Side-chain changes in a minibinder for a DUF2513 domain-containing protein from Microcystis aeruginosa

Target sequence: MRRNIDLIRLILLDLEKEIEVDLSSYSDNEVNYHKALLIEAGLLDGNVHYPSTHKTDIPDLVIINRITWEGHEFLDKARSDTVWNKAKSLVKEKGLSLSMDIVKISLGEAVKILFHSFV

Starting sequence of the 71-residue binder: MIIDKTIIKEEKDGNEYEVSIYLYEDGKYELEFQKRNKDGEQLSEAKKRLKDATREEAIEKAEEWLEIAMA

Modelled complex:
Amino acid sequence: MRRNIDLIRLILLDLEKEIEVDLSSYSDNEVNYHKALLIEAGLLDGNVHYPSTHKTDIPDLVIINRITWEGHEFLDKARSDTVWNKAKSLVKEKGLSLSMDIVKISLGEAVKILFHSFV
Amino acid sequence: MIIDKTIIKEEKDGNEYEVSIYLYEDGKYELEFQKRNKDGEQLSEAKKRLKDATREEAIEKAEEWLEIAMA
Repeated sequence: MRRNIDLIRLILLDLEKEIEVDLSSYSDNEVNYHKALLIEAGLLDGNVHYPSTHKTDIPDLVIINRITWEGHEFLDKARSDTVWNKAKSLVKEKGLSLSMDIVKISLGEAVKILFHSFV
Repeated sequence: MIIDKTIIKEEKDGNEYEVSIYLYEDGKYELEFQKRNKDGEQLSEAKKRLKDATREEAIEKAEEWLEIAMA
């Protein structure tokens, strides 16, 4: 399944429960796949269960305990649309390979660029 | 919209495990799982919309989820 970094941000916002987030335009398979990616990346704490009947990267059950410390640090930056849009631009400049590490680095760069323009 | 709700609850080691089975107007089921401690605080959650499940299949899936979560 193709990774969608906008969905990763929306899932974290939804789980934080501070604002209303509508995920209904995404399939349940897409949402649960990305929840599993967030657990793998250490941004969520939880457990992923896959079907035993066939090989798939689509989870059968995703149990979420909490947003991790690293997940909160990510969301503190990603919450701002201005910061998020800048970070996506920086990810695109860095190349074709999408990884959570590149997204995290680009978020930090986006904050530095935008914050330093006000000092 | 939700037109029916069934709840299955279990208790283990002071924690409450609950699956809510929702039926929507389009005839589809959704499962929502919650684990709570003895103070009522949510410890974990899960949810999934079931594709083409009957009521009996939704209940069976909910029981399977409880078994996994309580293991």

The site on the target combined strand residues H49 and D60 to N65 with nearby helix and loop residues, including L15, K17, Y26 and D28. The binder met it with its fourth strand, through positions 44 to 49, and with its helix. All structures were predicted, and every effect came from comparing computed interfaces, with nothing measured. Each round made a change to the best design so far, called the reference.

The first round changed E to N at binder position 45, in the fourth strand. The glutamate had formed a salt bridge with target K17 and a backbone hydrogen bond with target I64. Against the reference, the variant's predicted binding was judged worse. Asparagine kept the backbone bond but lost the salt bridge, suggesting that the charge mattered. Contacts also shifted elsewhere, with binder K48 losing its bridge to target D60.

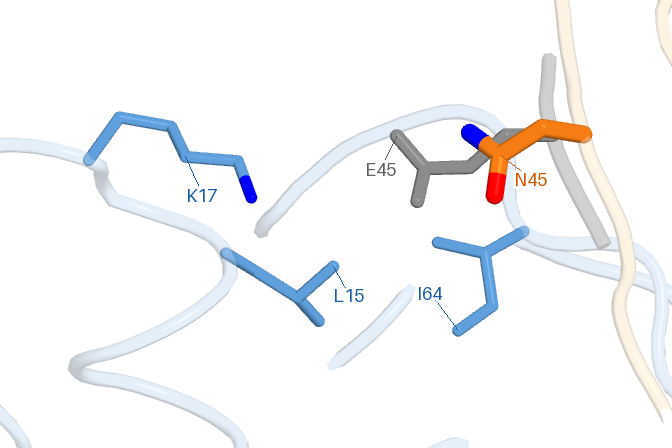
E to N at position 45 near target L15, K17 and I64, with the old side chain gray, the new one orange and target residues blue. The close-ups each come from a single predicted structure, whose polar contacts are dashed; the text follows the consensus of the predictions, so the two can differ.

The second round changed K to N at position 61, where the helix lysine had paired with target D60. The modelled interaction was essentially unaffected. Asparagine made no lasting contact with the target, and binder K48 also lost its bridge to D60, so these charge pairs appeared dispensable. The starting design remained the reference.

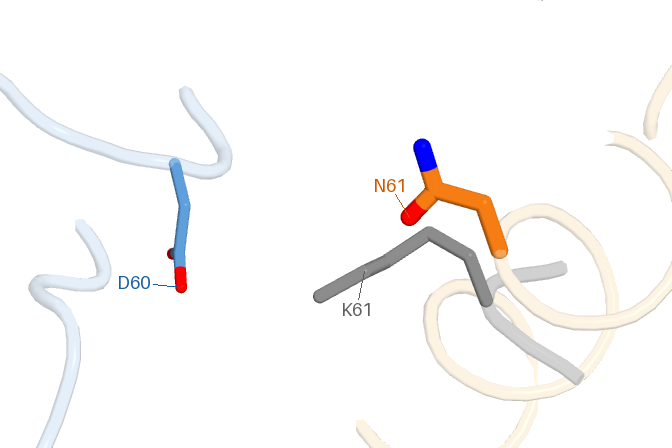
K to N at position 61, with target D60.

Further along the helix, W became M at position 65, where the tryptophan had rested against target L61. The predicted affinity exceeded that of the reference, and this variant took its place. Methionine still lay against L61. Binder K48 and K61 lost their bridges to target D60, while K48 paired with target D28 and binder R49 gained a hydrogen bond to the backbone of target Y26. A slimmer, flexible side chain may have preserved the hydrophobic contact while letting the strand settle differently.

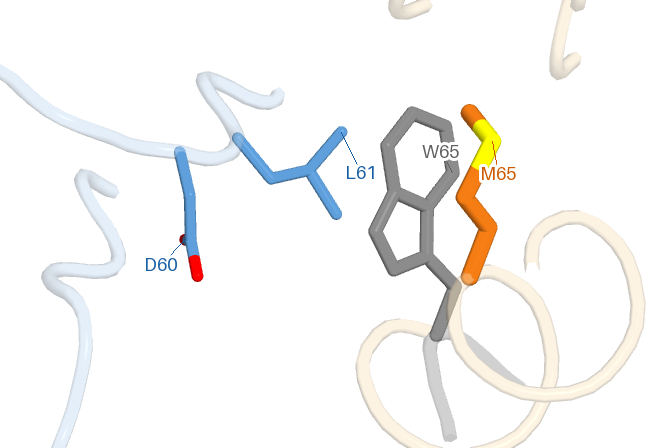
W to M at position 65, with target D60 and L61.

The fourth round changed R to N at position 49. Besides reaching the backbone of target Y26, this strand arginine had lain against target D28 and bonded to it through its own backbone. The change conferred diminished binding in the prediction. Asparagine kept the D28 contacts and added a hydrogen bond there, but lost Y26, probably because it was too short.

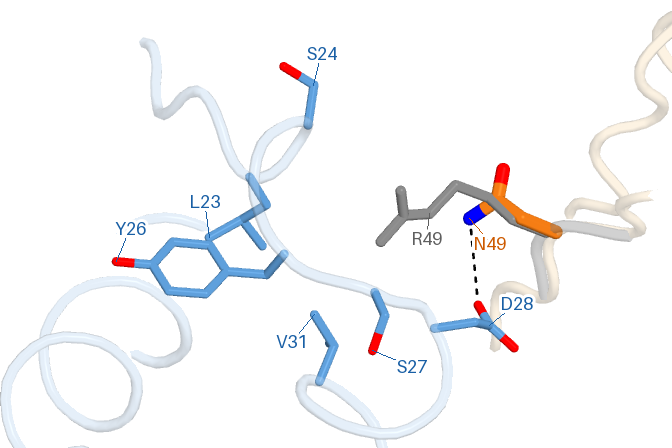
R to N at position 49, with the target segment around Y26 and D28.

The same arginine, with its links to target Y26 and D28, was next changed to K. The variant's computed binding was judged worse than that of the reference. Lysine retained the positive charge and the D28 contacts, yet also missed Y26. The likely requirement was the reach and hydrogen-bonding geometry of arginine's guanidinium group.

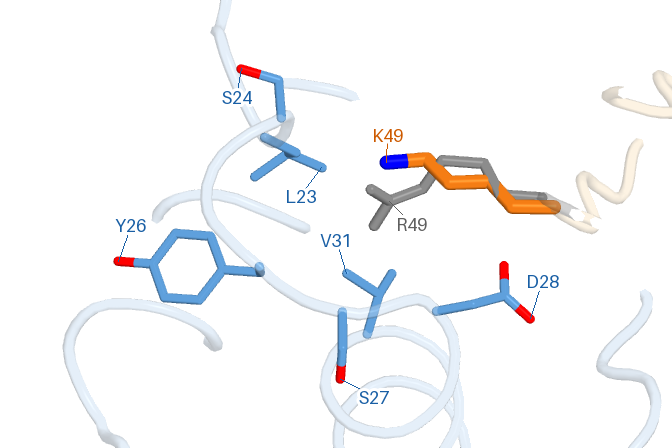
R to K at position 49, with target Y26, D28 and their neighbors.

The sixth round changed R to F at position 36, a third-strand residue with no steady contact with the target. The predicted interaction was about the same, and the change was not kept. Phenylalanine made no contact either, consistent with a position outside the interface.

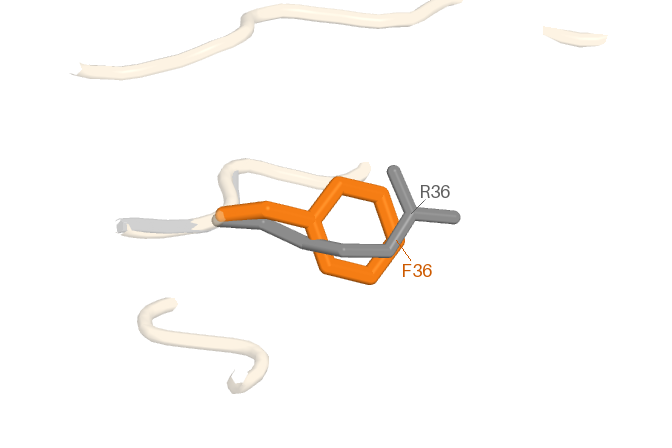
R to F at position 36, with no target residue close enough to draw.

In the helix, I became T at position 68, where isoleucine had nestled against target H49 and L61. The predicted affinity trailed far behind that of the reference. The binder could no longer be placed reliably, so no new contacts could be read. Threonine is smaller and more polar, and presumably covered this largely nonpolar patch poorly.

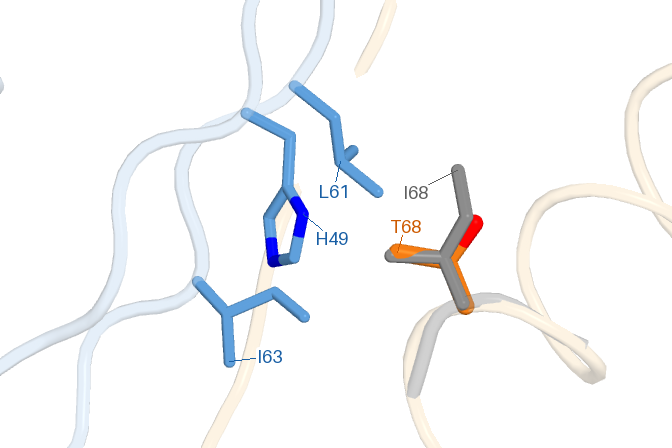
I to T at position 68, laid onto the earlier design's pose, with target H49, L61 and I63.

The eighth round changed L to Y at position 43, a fourth-strand residue that had only grazed target I64 and N65. The change greatly diminished modelled binding. Tyrosine grazed the same residues. Binder S44 gained a hydrogen bond to target N65, and the salt bridge with target D28 passed from binder K48 to R49, but these shifts did not readily explain so large a loss.

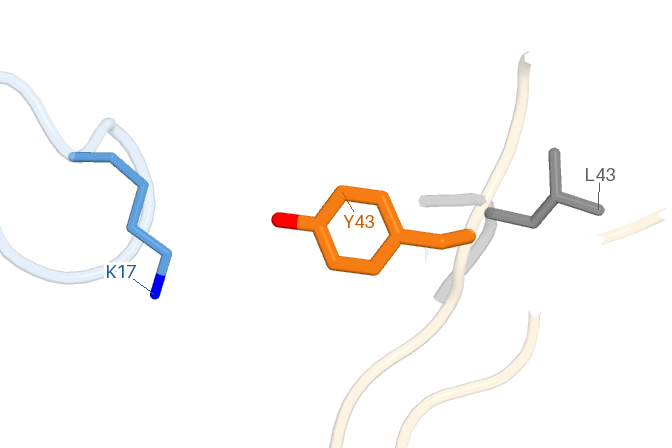
L to Y at position 43, with target K17.

That lightly touching leucine was then changed to N. Predicted binding was judged far worse than that of the reference. Asparagine also just brushed target I64 and N65, and the shifts seen with tyrosine recurred. In addition, binder S44 lost its close packing with N65 and binder F33 moved against target I63. Since both a large and a small replacement fared badly, leucine may have served to hold the binder's strand in shape.

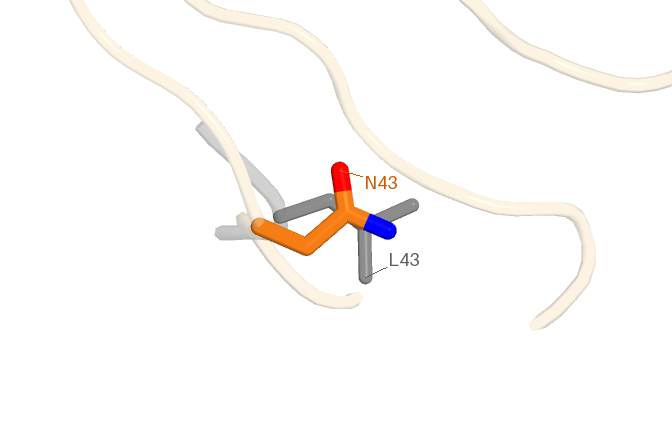
L to N at position 43, with no target residue close enough to draw.

The tenth round changed E to W at position 45. In the current reference, the glutamate lay against target L15 as well as bonding to K17 and I64. The modelled interaction suffered. Tryptophan kept the backbone bond and leaned on both L15 and I64, but the added hydrophobic contact apparently could not replace the salt bridge to K17.

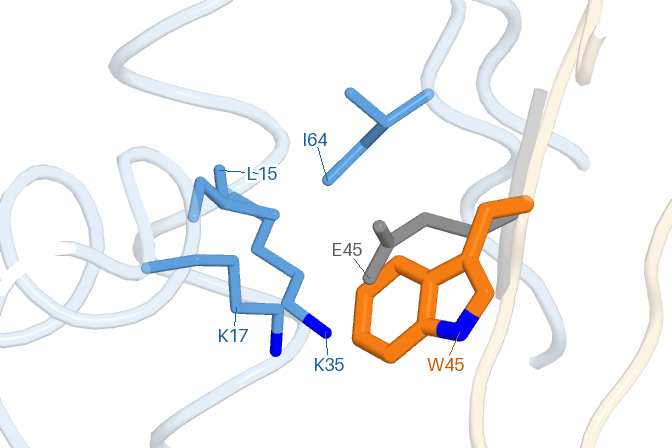
E to W at position 45, with target L15, K17, K35 and I64.

Next, A became M at position 69, where the helix alanine had been in marginal contact with target I63. The predicted affinity roughly equalled that of the reference, which was retained. Methionine settled against I63, and binder A46 gained contact with target L61. Extra nonpolar contact here seemed to be tolerated without adding much.

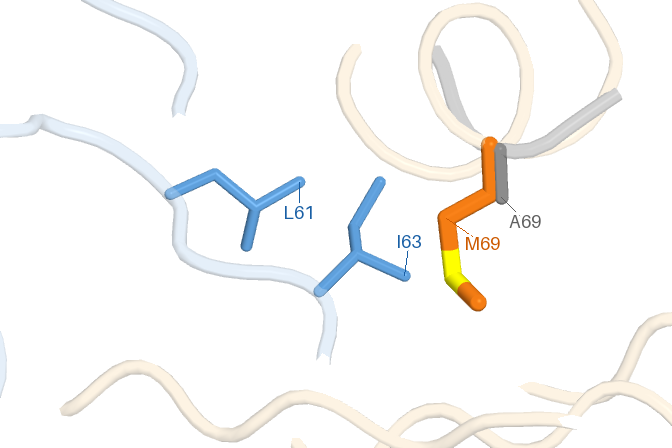
A to M at position 69, with target L61 and I63.

The twelfth round changed R to D at position 49, replacing the arginine that engaged target Y26 and D28. Computed binding was diminished relative to the reference. Aspartate kept the backbone bond to D28 but set a negative charge beside it, and binder K48 and K61 regained their bridges to target D60. Repulsion may have contributed, although the loss common to asparagine, lysine and aspartate was the bond to Y26.

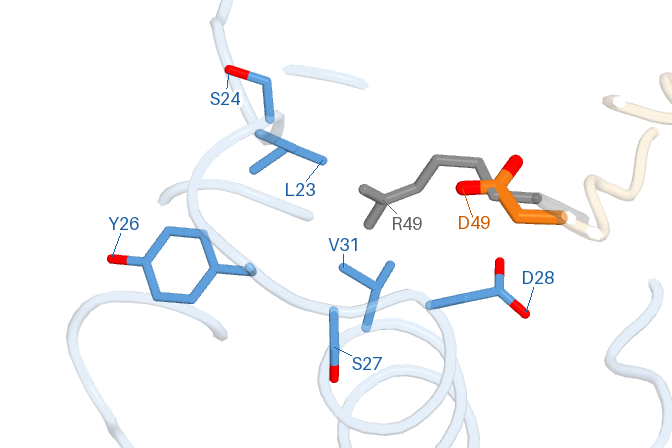
R to D at position 49, with the target segment around Y26 and D28.

At position 45, E was then changed to G, removing the side chain that met target L15 and K17. The variant's predicted binding was judged far worse. Only the backbone bond to target I64 survived. Glycine lost the salt bridge, as asparagine and tryptophan had, and its lack of any side chain and its greater flexibility probably deepened the penalty.

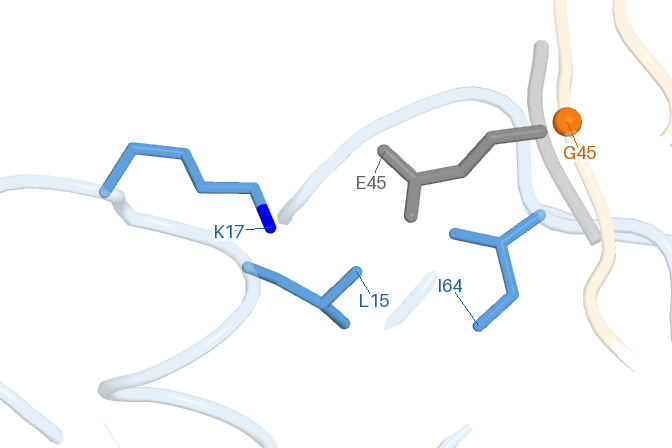
E to G at position 45, with target L15, K17 and I64.

The fourteenth round changed Y to K at position 24, in the second strand, where tyrosine had no lasting contact with the target. The modelled interaction benefited, and the variant, which also carried M65, became the reference. Lysine did not engage the target either, so the contacts left the gain unexplained. An indirect effect on the binder's fold or overall charge was possible.

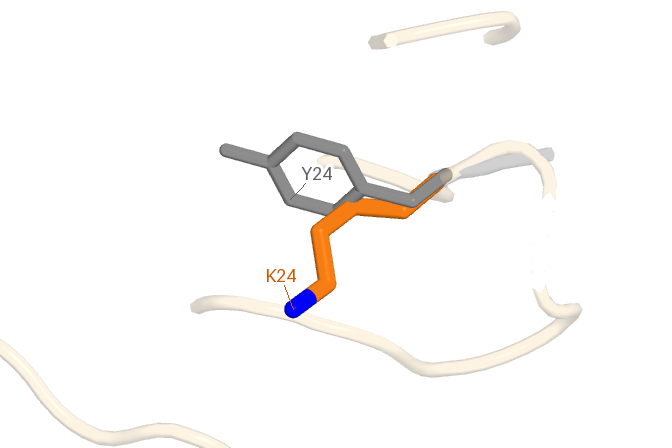
Y to K at position 24, with no target residue close enough to draw.

In the fourth strand, S became V at position 44, where serine had sat against target N65. The predicted affinity fell far short of that of the new reference. No trustworthy arrangement of the complex emerged. Valine's branched, nonpolar side chain may have been too bulky, or ill suited to the polar N65.

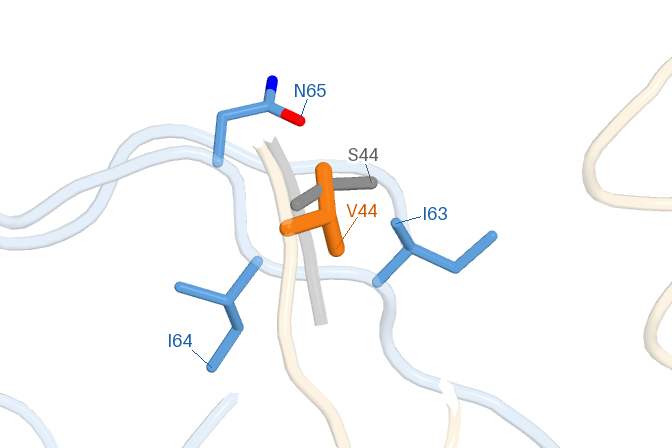
S to V at position 44, laid onto the earlier design's pose, with target I63, I64 and N65.

The sixteenth round changed K to R at position 48. This strand lysine had formed a salt bridge with target D28 and a hydrogen bond to the backbone of target D60. The change made no appreciable difference to predicted binding and was not carried forward. Arginine preserved both bonds and also rested against D60, suggesting that either long, positive side chain could serve.

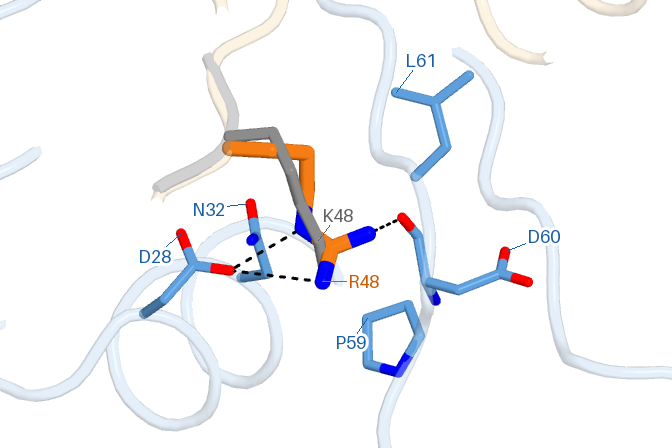
K to R at position 48, with target D28, D60 and their neighbors.

In the third strand, F became L at position 33, where phenylalanine had skimmed target I63. Computed binding was judged about equivalent, and the reference stood. Leucine lost that faint contact, while binder A46 gained one with target L61. The aromatic ring seemed to contribute little to the interface.

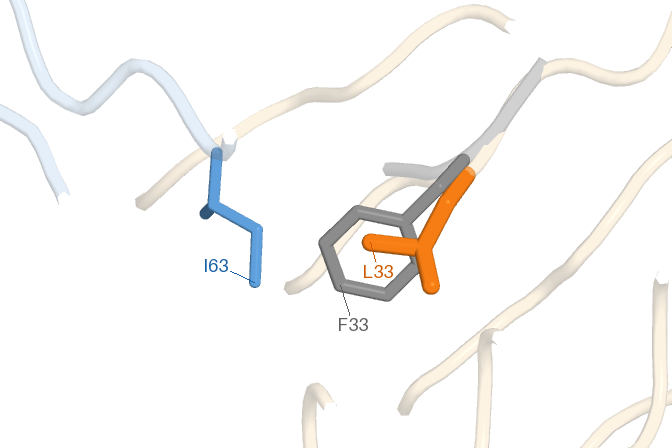
F to L at position 33, with target I63.

The eighteenth round changed A to V at position 46, where the strand alanine had pressed against target I63. The predicted interaction suffered greatly, and the model gave no dependable placement of the binder. The alanine probably occupied a tight space between the two proteins, with no room for valine's extra methyl groups.

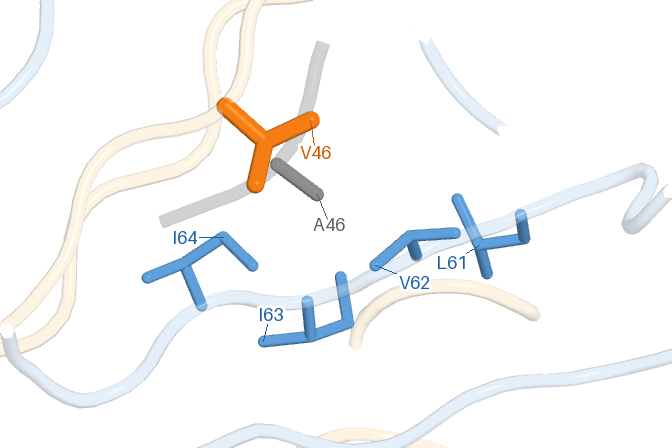
A to V at position 46, laid onto the earlier design's pose, with target L61 to I64.

The best design overall carried W to M at position 65 and Y to K at position 24. It was predicted to bind better than the starting design, and its interface was modelled with confidence.

Final sequence: MIIDKTIIKEEKDGNEYEVSIYLKEDGKYELEFQKRNKDGEQLSEAKKRLKDATREEAIEKAEEMLEIAMA

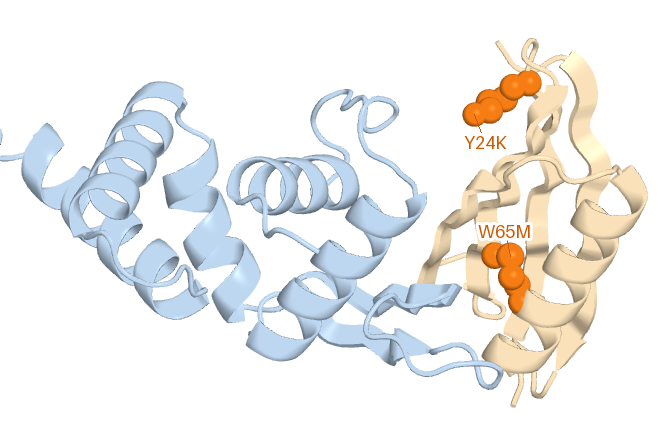
The whole final complex, with the target pale blue, the binder pale orange and the side chains that differ from the start as orange spheres.

For this target, the predictions favored a binder strand that bonded through its backbone to target I64 and presented a particular run of side chains. These were leucine at position 43, a small serine at 44 against target N65, glutamate at 45 for target K17, and alanine at 46 against target I63. Position 48 accepted lysine or arginine facing target D28, whereas position 49 favored arginine, the only residue tried there that reached the backbone of target Y26. On the helix, they favored hydrophobic cover for target L61 and H49, with methionine over tryptophan at 65 and isoleucine over threonine at 68. Lysine at 24 was preferred for no visible reason, and the changes tried at 33, 36, 61 and 69 mattered little. The predictions argued against branched bulk at 44 or 46, loss of the negative charge at 45, a small polar residue at 68, and replacing L43 or R49.